Engineer: A phenylalanine on a target loop lies against both of the binder's long helices. The target is a DUF1854 domain-containing protein from Paenibacillus, and the binder is a 70-residue minibinder.

Target: MPNPYESGGFPEGGDPFDILLLEADKCRFQRTEGGLLLLSCDGRDHEEVLVFRTFPFSEPDRYISIRTKEGEEIGIIADLRQLDDASRQELEKELHLRYLLPRVEAIRSIRQKTSGWQWDIVTQFGPERLQLPNLHEHVFRQGEDRLLLVDTGERRLEVASIRKLDPASFKQLRKIF

Starting binder: GYSLKELIEFVQILLQKLPPTEVIIMIEDFIVEEAKTADEKELKQLLKYSRKLEKIVEKEKKKREKEKKQ

Co-folded model of the target and the binder:
Amino acid sequence: MPNPYESGGFPEGGDPFDILLLEADKCRFQRTEGGLLLLSCDGRDHEEVLVFRTFPFSEPDRYISIRTKEGEEIGIIADLRQLDDASRQELEKELHLRYLLPRVEAIRSIRQKTSGWQWDIVTQFGPERLQLPNLHEHVFRQGEDRLLLVDTGERRLEVASIRKLDPASFKQLRKIF
Amino acid sequence: GYSLKELIEFVQILLQKLPPTEVIIMIEDFIVEEAKTADEKELKQLLKYSRKLEKIVEKEKKKREKEKKQ
């Protein structure tokens, strides 16, 4: 049986699986009219790139993996804040689409029931009713102005900005502050 | 600190008891905490560990999904 490891070589330049931290100030991300994300970085151009969060739960804006459409990692952007504003906005759009979290656009009512809490909300996908057994395991503040909701099926929903909610929705939230 | 082999063993034990998504979150939390004090070489190693551990979890997740289709 032939030894499959003896006939192959790795590309020049060392370990093919090495991680490259990209110099963010030398990278530009742009979008084509057809919606593809382009990367120009340190004199090299990539006609289409994909973007992934390395830590989508813990550090969504750091260590962003930039990959070819074939899945090969070009490198990692250590922090989105290091990019110029136009590039950062394009990456944020792509990451939002890939990691879409239903946004709560309105809160119609929050009612305490015998078995927990009933939330009648409107998301970007339409009206929903959530049954949350308790608030402390299912409603999380993220900073001063954001909420994360986790239903009993482990689905996550986001209030992206409490301050930007309509007055009726904000009034419902004040019932539980 | 822990070697990669030790972390793989812990992940496999956790997968016997917990849903794969919860194990992913635990891996992320561990790696992110270690990264706070890591130099660049250590950071690259932690990122490599994260990938290998997550592949193990994803392989187990796909295995469980295949078994449910019986």
């Amino acid at each position: 049986m032939p030894n499959p490891y003896e006939s192959g070589g790795f590309p020049e330049g060392g370990d093919p699986f090495d991680i490259l931290l990209l110099e963010a100030d030398k990278c530009r991300f742009q979008r084509t009219e057809g919606g593809l994300l382009l990367l120009s970085c340190d004199g090299r151009d990539h006609e289409e790139v994909l973007v992934f969060r390395t830590f989508p739960f813990s550090e969504p804006d750091r260590y962003i993996s930039i990959r070819t459409k074939e899945g090969e990692e070009i490198g990692i952007i250590a922090d989105l804040r290091q990019l110029d504003d136009a590039s950062r906005q394009e990456l944020e759009k792509e990451l939002h689409l890939r990691y879409l979290l239903p946004r709560v656009e309105a809160i119609r009512s929050i009612r305490q029931k015998t078995s927990g809490w009933q939330w009648d909300i409107v998301t970007q996908f339409g009206p929903e009713r959530l049954q949350l057994p308790n608030l402390h395991e299912h409603v999380f503040r993220q900073g001063e102005d954001r909420l994360l909701l986790v239903d009993t099926g482990e689905r996550r929903l986001e209030v992206a900005s409490i301050r930007k909610l309509d007055p009726a929705s904000f009034k419902q939230l004040r019932k539980i502050f | 600190g822990y070697s990669l082999k030790e972390l793989i063993e812990f992940v496999q034990i956790l997968l016997q008891k917990l849903p794969p998504t919860e194990v992913i979150i635990m891996i992320e939390d561990f790696i992110v905490e270690e990264a706070k004090t890591a130099d660049e070489k250590e950071l690259k190693q932690l990122l490599k560990y994260s990938r290998k551990l997550e592949k193990i979890v994803e392989k187990e997740k796909k295995k469980r999904e295949k078994e449910k289709k019986q």

Analyst: That is target Phe55, met by the binder's second and third helices. Every structure and change in binding here is computed, not measured.

Engineer: Does K68R impair binding?

Analyst: No, predicted binding is left intact. Binder Lys68, on the third helix, has no steady contact, and arginine only grazes target Glu137. The working design stays unchanged.

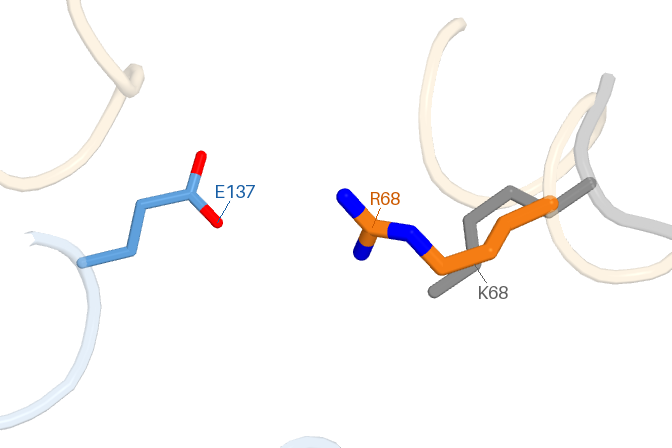
K68R near target Glu137, with the old side chain gray, the new one orange and target residues blue. In every panel, a dashed line is a polar contact in that particular model; a bond that most other predictions lack is treated as absent in the text.

Engineer: Is binding worse or better with E54F?

Analyst: Better, by prediction. Binder Glu54, on the third helix, just brushes target Thr54, whereas phenylalanine rests against target Phe55. An aromatic ring probably suits that nonpolar neighbor better than a charge does. Binder Lys48 loses its salt bridge to target Asp18, while Lys68 gains one to target Glu137. E54F enters the working design.

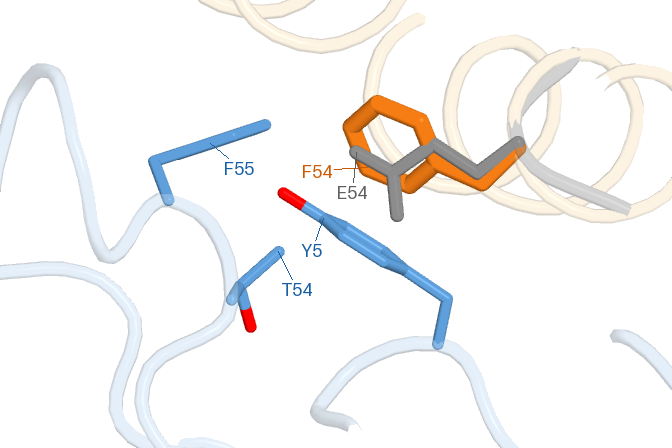
E54F with target Tyr5, Thr54 and Phe55.

Engineer: Could V32Y/R51V/R64Y cost the binder some grip?

Analyst: Yes, the predicted grip loosens greatly, and no reliable pose emerges. In the working design, binder Val32 meets target Phe55, Ser58 and Glu59, Arg51 forms a salt bridge with target Glu73, and Arg64 has no steady partner. Crowding at 32 or the lost charge at 51 could be responsible. The edits are dropped.

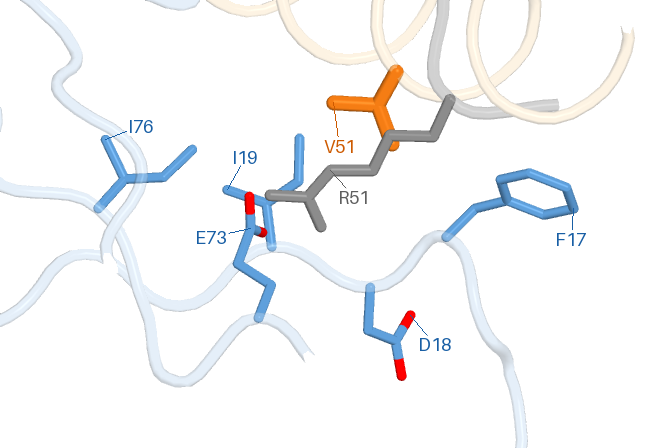
R51V with target Ile19, Glu73 and Ile76.

Engineer: Can you tell me whether L43F damages the interface?

Analyst: Yes, binding likely suffers. Binder Leu43, on the third helix, touches target Tyr63. Phenylalanine adds target Leu21, but binder Leu47 loses Tyr63, and contacts with target Phe17 and Phe140 go too. The ring may disturb its neighbors' fit here, so leucine stays.

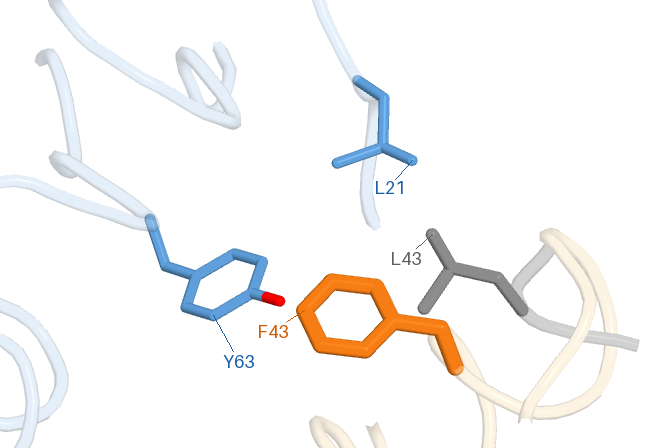
L43F with target Leu21 and Tyr63.

Engineer: Does P19Y/R51I/K61Y impair binding?

Analyst: Yes, predicted binding is badly impaired, with no dependable pose. Binder Pro19, in a loop, had met target His136 and Glu137. Binder Arg51 and Lys61 had formed salt bridges with target Glu73 and Glu154, which uncharged replacements cannot do. The blame cannot be divided, and nothing is kept.

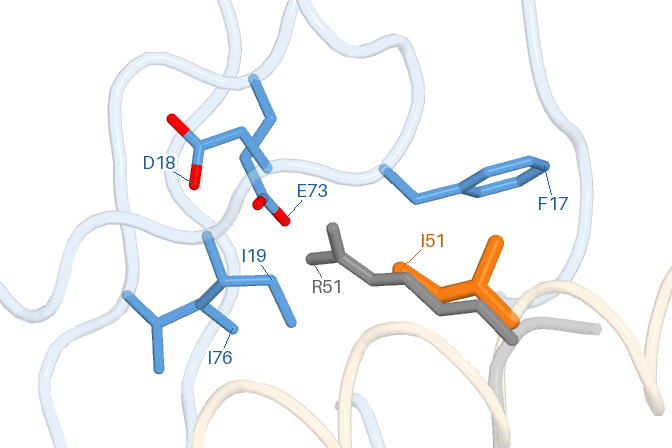
R51I on the earlier pose, with target Ile19 and Glu73.

Engineer: Is binding worse or better with P19M/A35I/K68R?

Analyst: Far better, as modelled. Binder Met19 exchanges proline's partners for target His138, Thr152 and Glu154, and nearby binder Thr21 gains a hydrogen bond to Glu154. On the second helix, Ala35 hardly reached target Tyr63, while isoleucine contacts both it and Phe55. Binder Arg68 gives up the salt bridge to target Glu137 and skims Gly153. Added nonpolar contact plausibly helps, though no edit is isolated. All three carry forward.

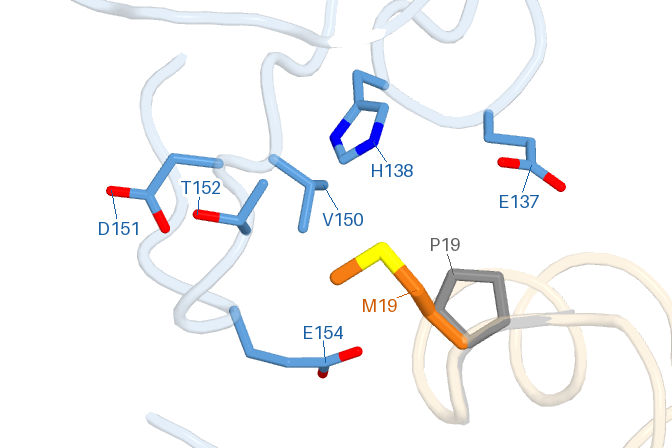
P19M with target His138, Thr152 and Glu154, the old binder laid onto the new pose.

Engineer: Could M19D/T21S cost some grip?

Analyst: Yes, the computed grip loosens. Binder Asp19 leaves methionine's partners for target Phe140. Binder Thr21, early in the second helix, touched target Phe57 and hydrogen-bonded to Glu154 and Arg156; serine holds no steady contact. Either the new charge or the missing methyl group may unsettle this end. Neither edit stays.

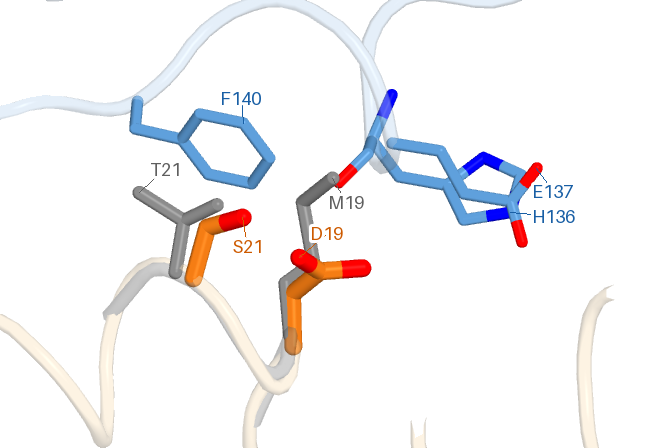
M19D/T21S with target His136, Glu137 and Phe140.

Engineer: Would you say K17N/E28M/I31V damages the interface?

Analyst: Yes, binding likely suffers severely, and the pose is uncertain. Binder Lys17 only grazed target Glu137, and Ile31 lay against target Phe55. Binder Glu28, on the second helix, hydrogen-bonded to the backbone of target Phe57 and Ser58, and to the Ser58 side chain. Methionine cannot replace those bonds, making it a suspect. The set is discarded.

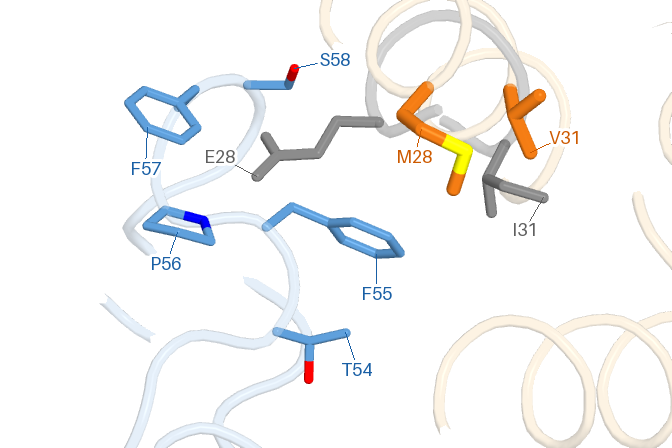
E28M/I31V on the earlier pose, beside target Phe55, Phe57 and Ser58.

Engineer: Does E28Y/V32I impair binding?

Analyst: Yes, heavily in the prediction, which yields no trustworthy pose. Tyrosine removes the carboxylate that binder Glu28 offers the target loop, while isoleucine adds bulk where binder Val32 meets target Phe55 and Glu59. Either might spoil the fit, and both are dropped.

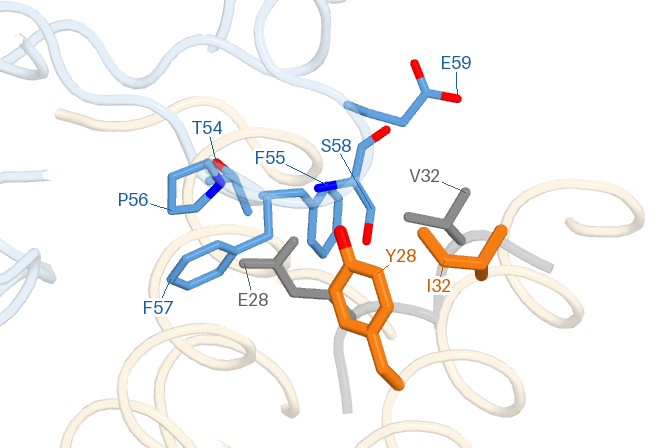
E28Y/V32I on the earlier pose, beside target Phe55, Ser58 and Glu59.

Engineer: Is binding worse or better with I35A/R51K?

Analyst: Far worse, by prediction. Binder Ala35 loses target Phe55 and scarcely reaches Tyr63. Binder Lys51 keeps arginine's contact with target Ile19 and its salt bridge to Glu73, but binder Lys44 and Lys48 lose hydrogen bonds to the target backbone. Preserving the charge is not enough for this pair, though the shorter side chain at 35 may be the cause. Neither is kept.

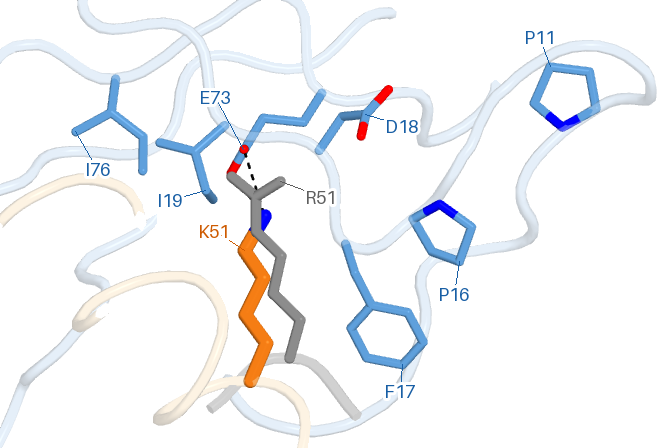
R51K with target Phe17, Ile19 and Glu73.

Engineer: Could T21S/F54Y cost some grip?

Analyst: Yes, the modelled grip loosens sharply, leaving no credible pose. Serine again trims binder Thr21 beside target Phe57 and Arg156. Tyrosine adds a hydroxyl where binder Phe54 sits among target Tyr5, Phe10 and Phe55, which may be costly in aromatic surroundings. The effects are inseparable, and the working design stands.

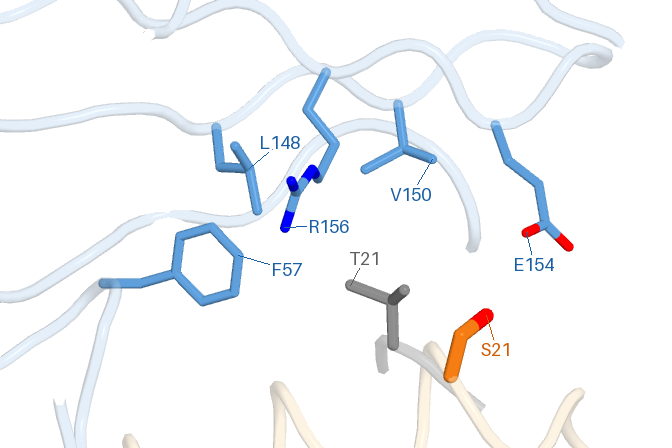
T21S with target Phe57, Glu154 and Arg156.

Engineer: Can you tell me whether I25M/L47I damages the interface?

Analyst: No, it likely benefits binding. On the second helix, binder Met25 keeps isoleucine's contacts with target Phe57 and Phe140 and reaches Leu148 too. On the third, Ile47 retains target Ile19 and Tyr63 while trading Phe55 for Ile76. A closer hydrophobic fit may outweigh binder Asp29's lost hydrogen bond to target Ser58. Both edits join the working design.

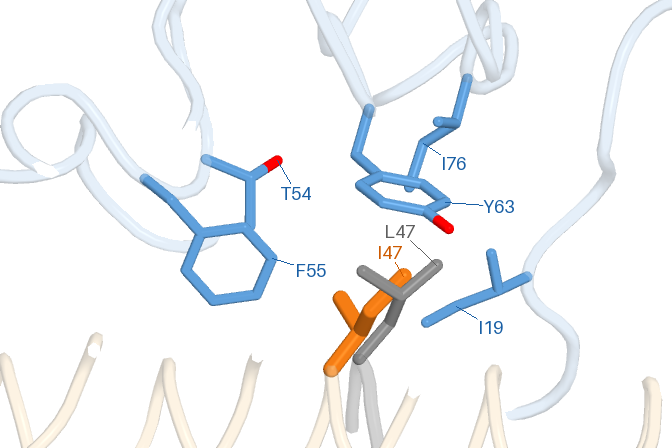
L47I with target Ile19, Phe55, Tyr63 and Ile76.

Engineer: Does Y49N impair binding?

Analyst: No, computed binding is about the same. Neither residue at this position on the binder's third helix steadily touches the target. New contacts elsewhere with target Tyr5 bring no clear gain, so tyrosine stays.

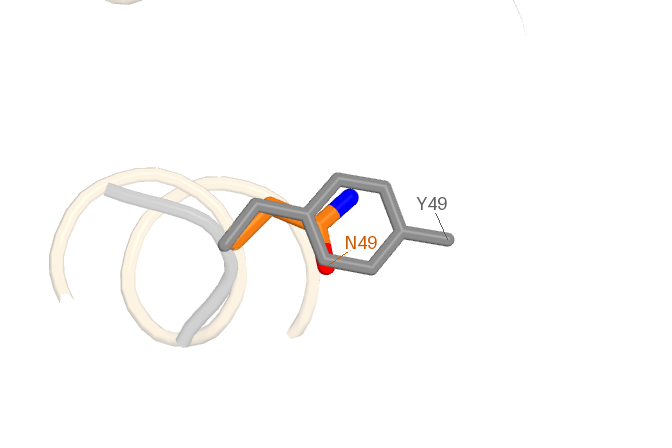
Y49N, with no target residue close enough to draw.

Engineer: Is binding worse or better with E28D/F54E/E58Q?

Analyst: Much worse, as predicted. Binder Asp28 still bonds to the backbone of target Phe57 but loses Ser58, perhaps because it is shorter. Binder Glu54 abandons target Phe55, and position 58 makes no steady contact either way. Binder Pro20 and Thr21 also lose contacts with target Glu154. Reversing the helpful E54F probably contributes, and the set is dropped.

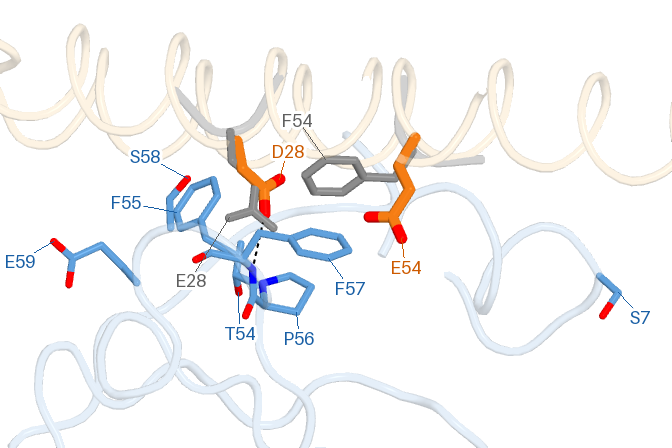
E28D/F54E with target Phe55, Phe57 and Ser58.

Engineer: Could R51Y cost some grip?

Analyst: Yes, the predicted grip weakens drastically, with no reliable pose. This edit isolates binder Arg51, which pairs with target Glu73 despite the like charge of target Arg67 nearby. Tyrosine cannot form that salt bridge, and its ring may fit poorly. Arginine stays.

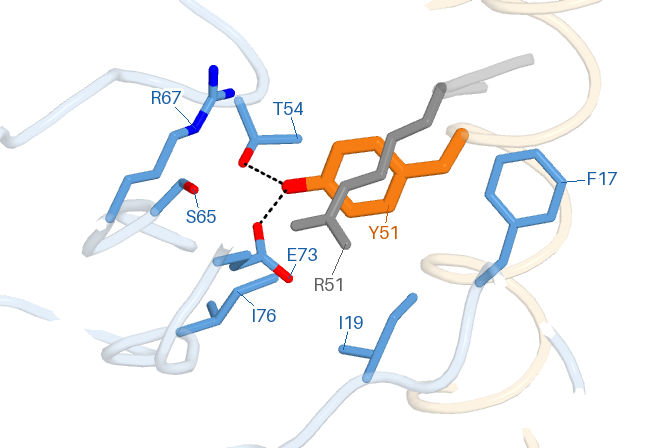
R51Y with target Arg67 and Glu73.

Engineer: Would you say M25E/R51E damages the interface?

Analyst: Yes, binding likely suffers greatly, and the pose is unresolved. Binder Glu25 puts a charge where methionine met target Phe57, Phe140 and Leu148. Binder Glu51 might suit target Arg67 but should repel Glu73. Both are plausible liabilities, and neither is kept.

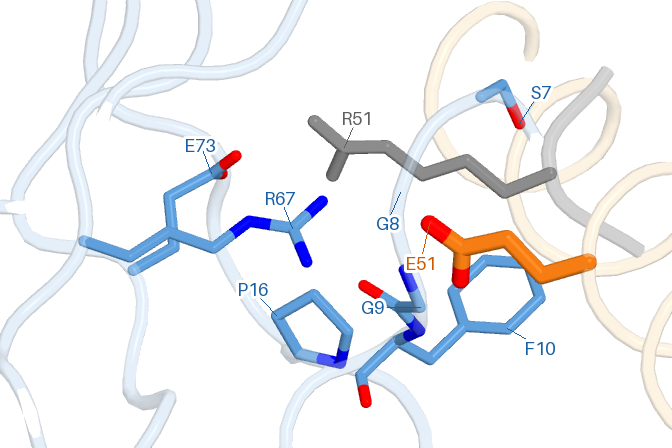
R51E on the earlier pose, with target Arg67 and Glu73.

Engineer: Does L43F impair binding in this working design?

Analyst: No, predicted binding holds. Binder Phe43 again adds target Leu21 to Tyr63. Binder Ile47 trades target Ile76 for Phe55, and Ile35 loses Tyr63. The edit was harmful earlier, so its effect seems to depend on neighbors such as 35 and 47, which have since changed. Leucine stays.

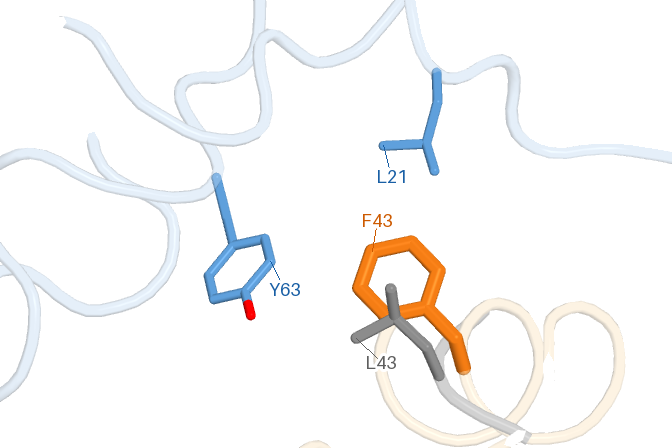
L43F beside target Leu21 and Tyr63.

Engineer: Which design comes out best?

Analyst: The one carrying P19M/I25M/A35I/L47I/E54F/K68R. It is predicted to bind far better than the start, with a confidently modelled interface.

Final binder: GYSLKELIEFVQILLQKLMPTEVIMMIEDFIVEEIKTADEKELKQLIKYSRKLFKIVEKEKKKREKERKQ

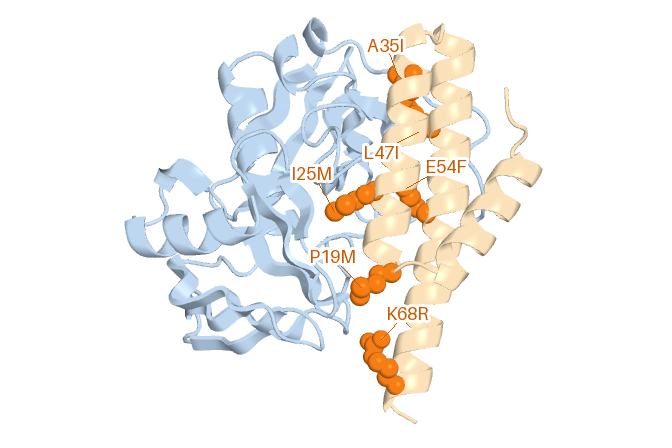
The final complex, with the target pale blue, the binder pale orange and side chains that differ from the start as orange spheres.

Engineer: What does this target want from a binder?

Analyst: The predictions favor nonpolar cover around target Phe55 and Tyr63, from binder Ile31, Val32, Ile35, Leu43, Ile47 and an aromatic Phe54. They favor flexible methionines at binder 25, reaching target Phe57, Phe140 and Leu148, and at 19, beside target His138 and Thr152.

They also favor keeping the binder's polar anchors: Glu28 for the target's Phe57–Ser58 backbone, Thr21 for target Glu154 and Arg156, and Arg51 for target Glu73. Even conservative swaps there appear only in poorer variants, though always alongside other edits.

They argue against acidic residues at binder 19, 25, 51 or 54, shrinking 35, and adding bulk at 32 or 43, while the edits at 49 and 68 alone change little. Much of this rests on combined edits, so the overall pattern is firmer than most single assignments.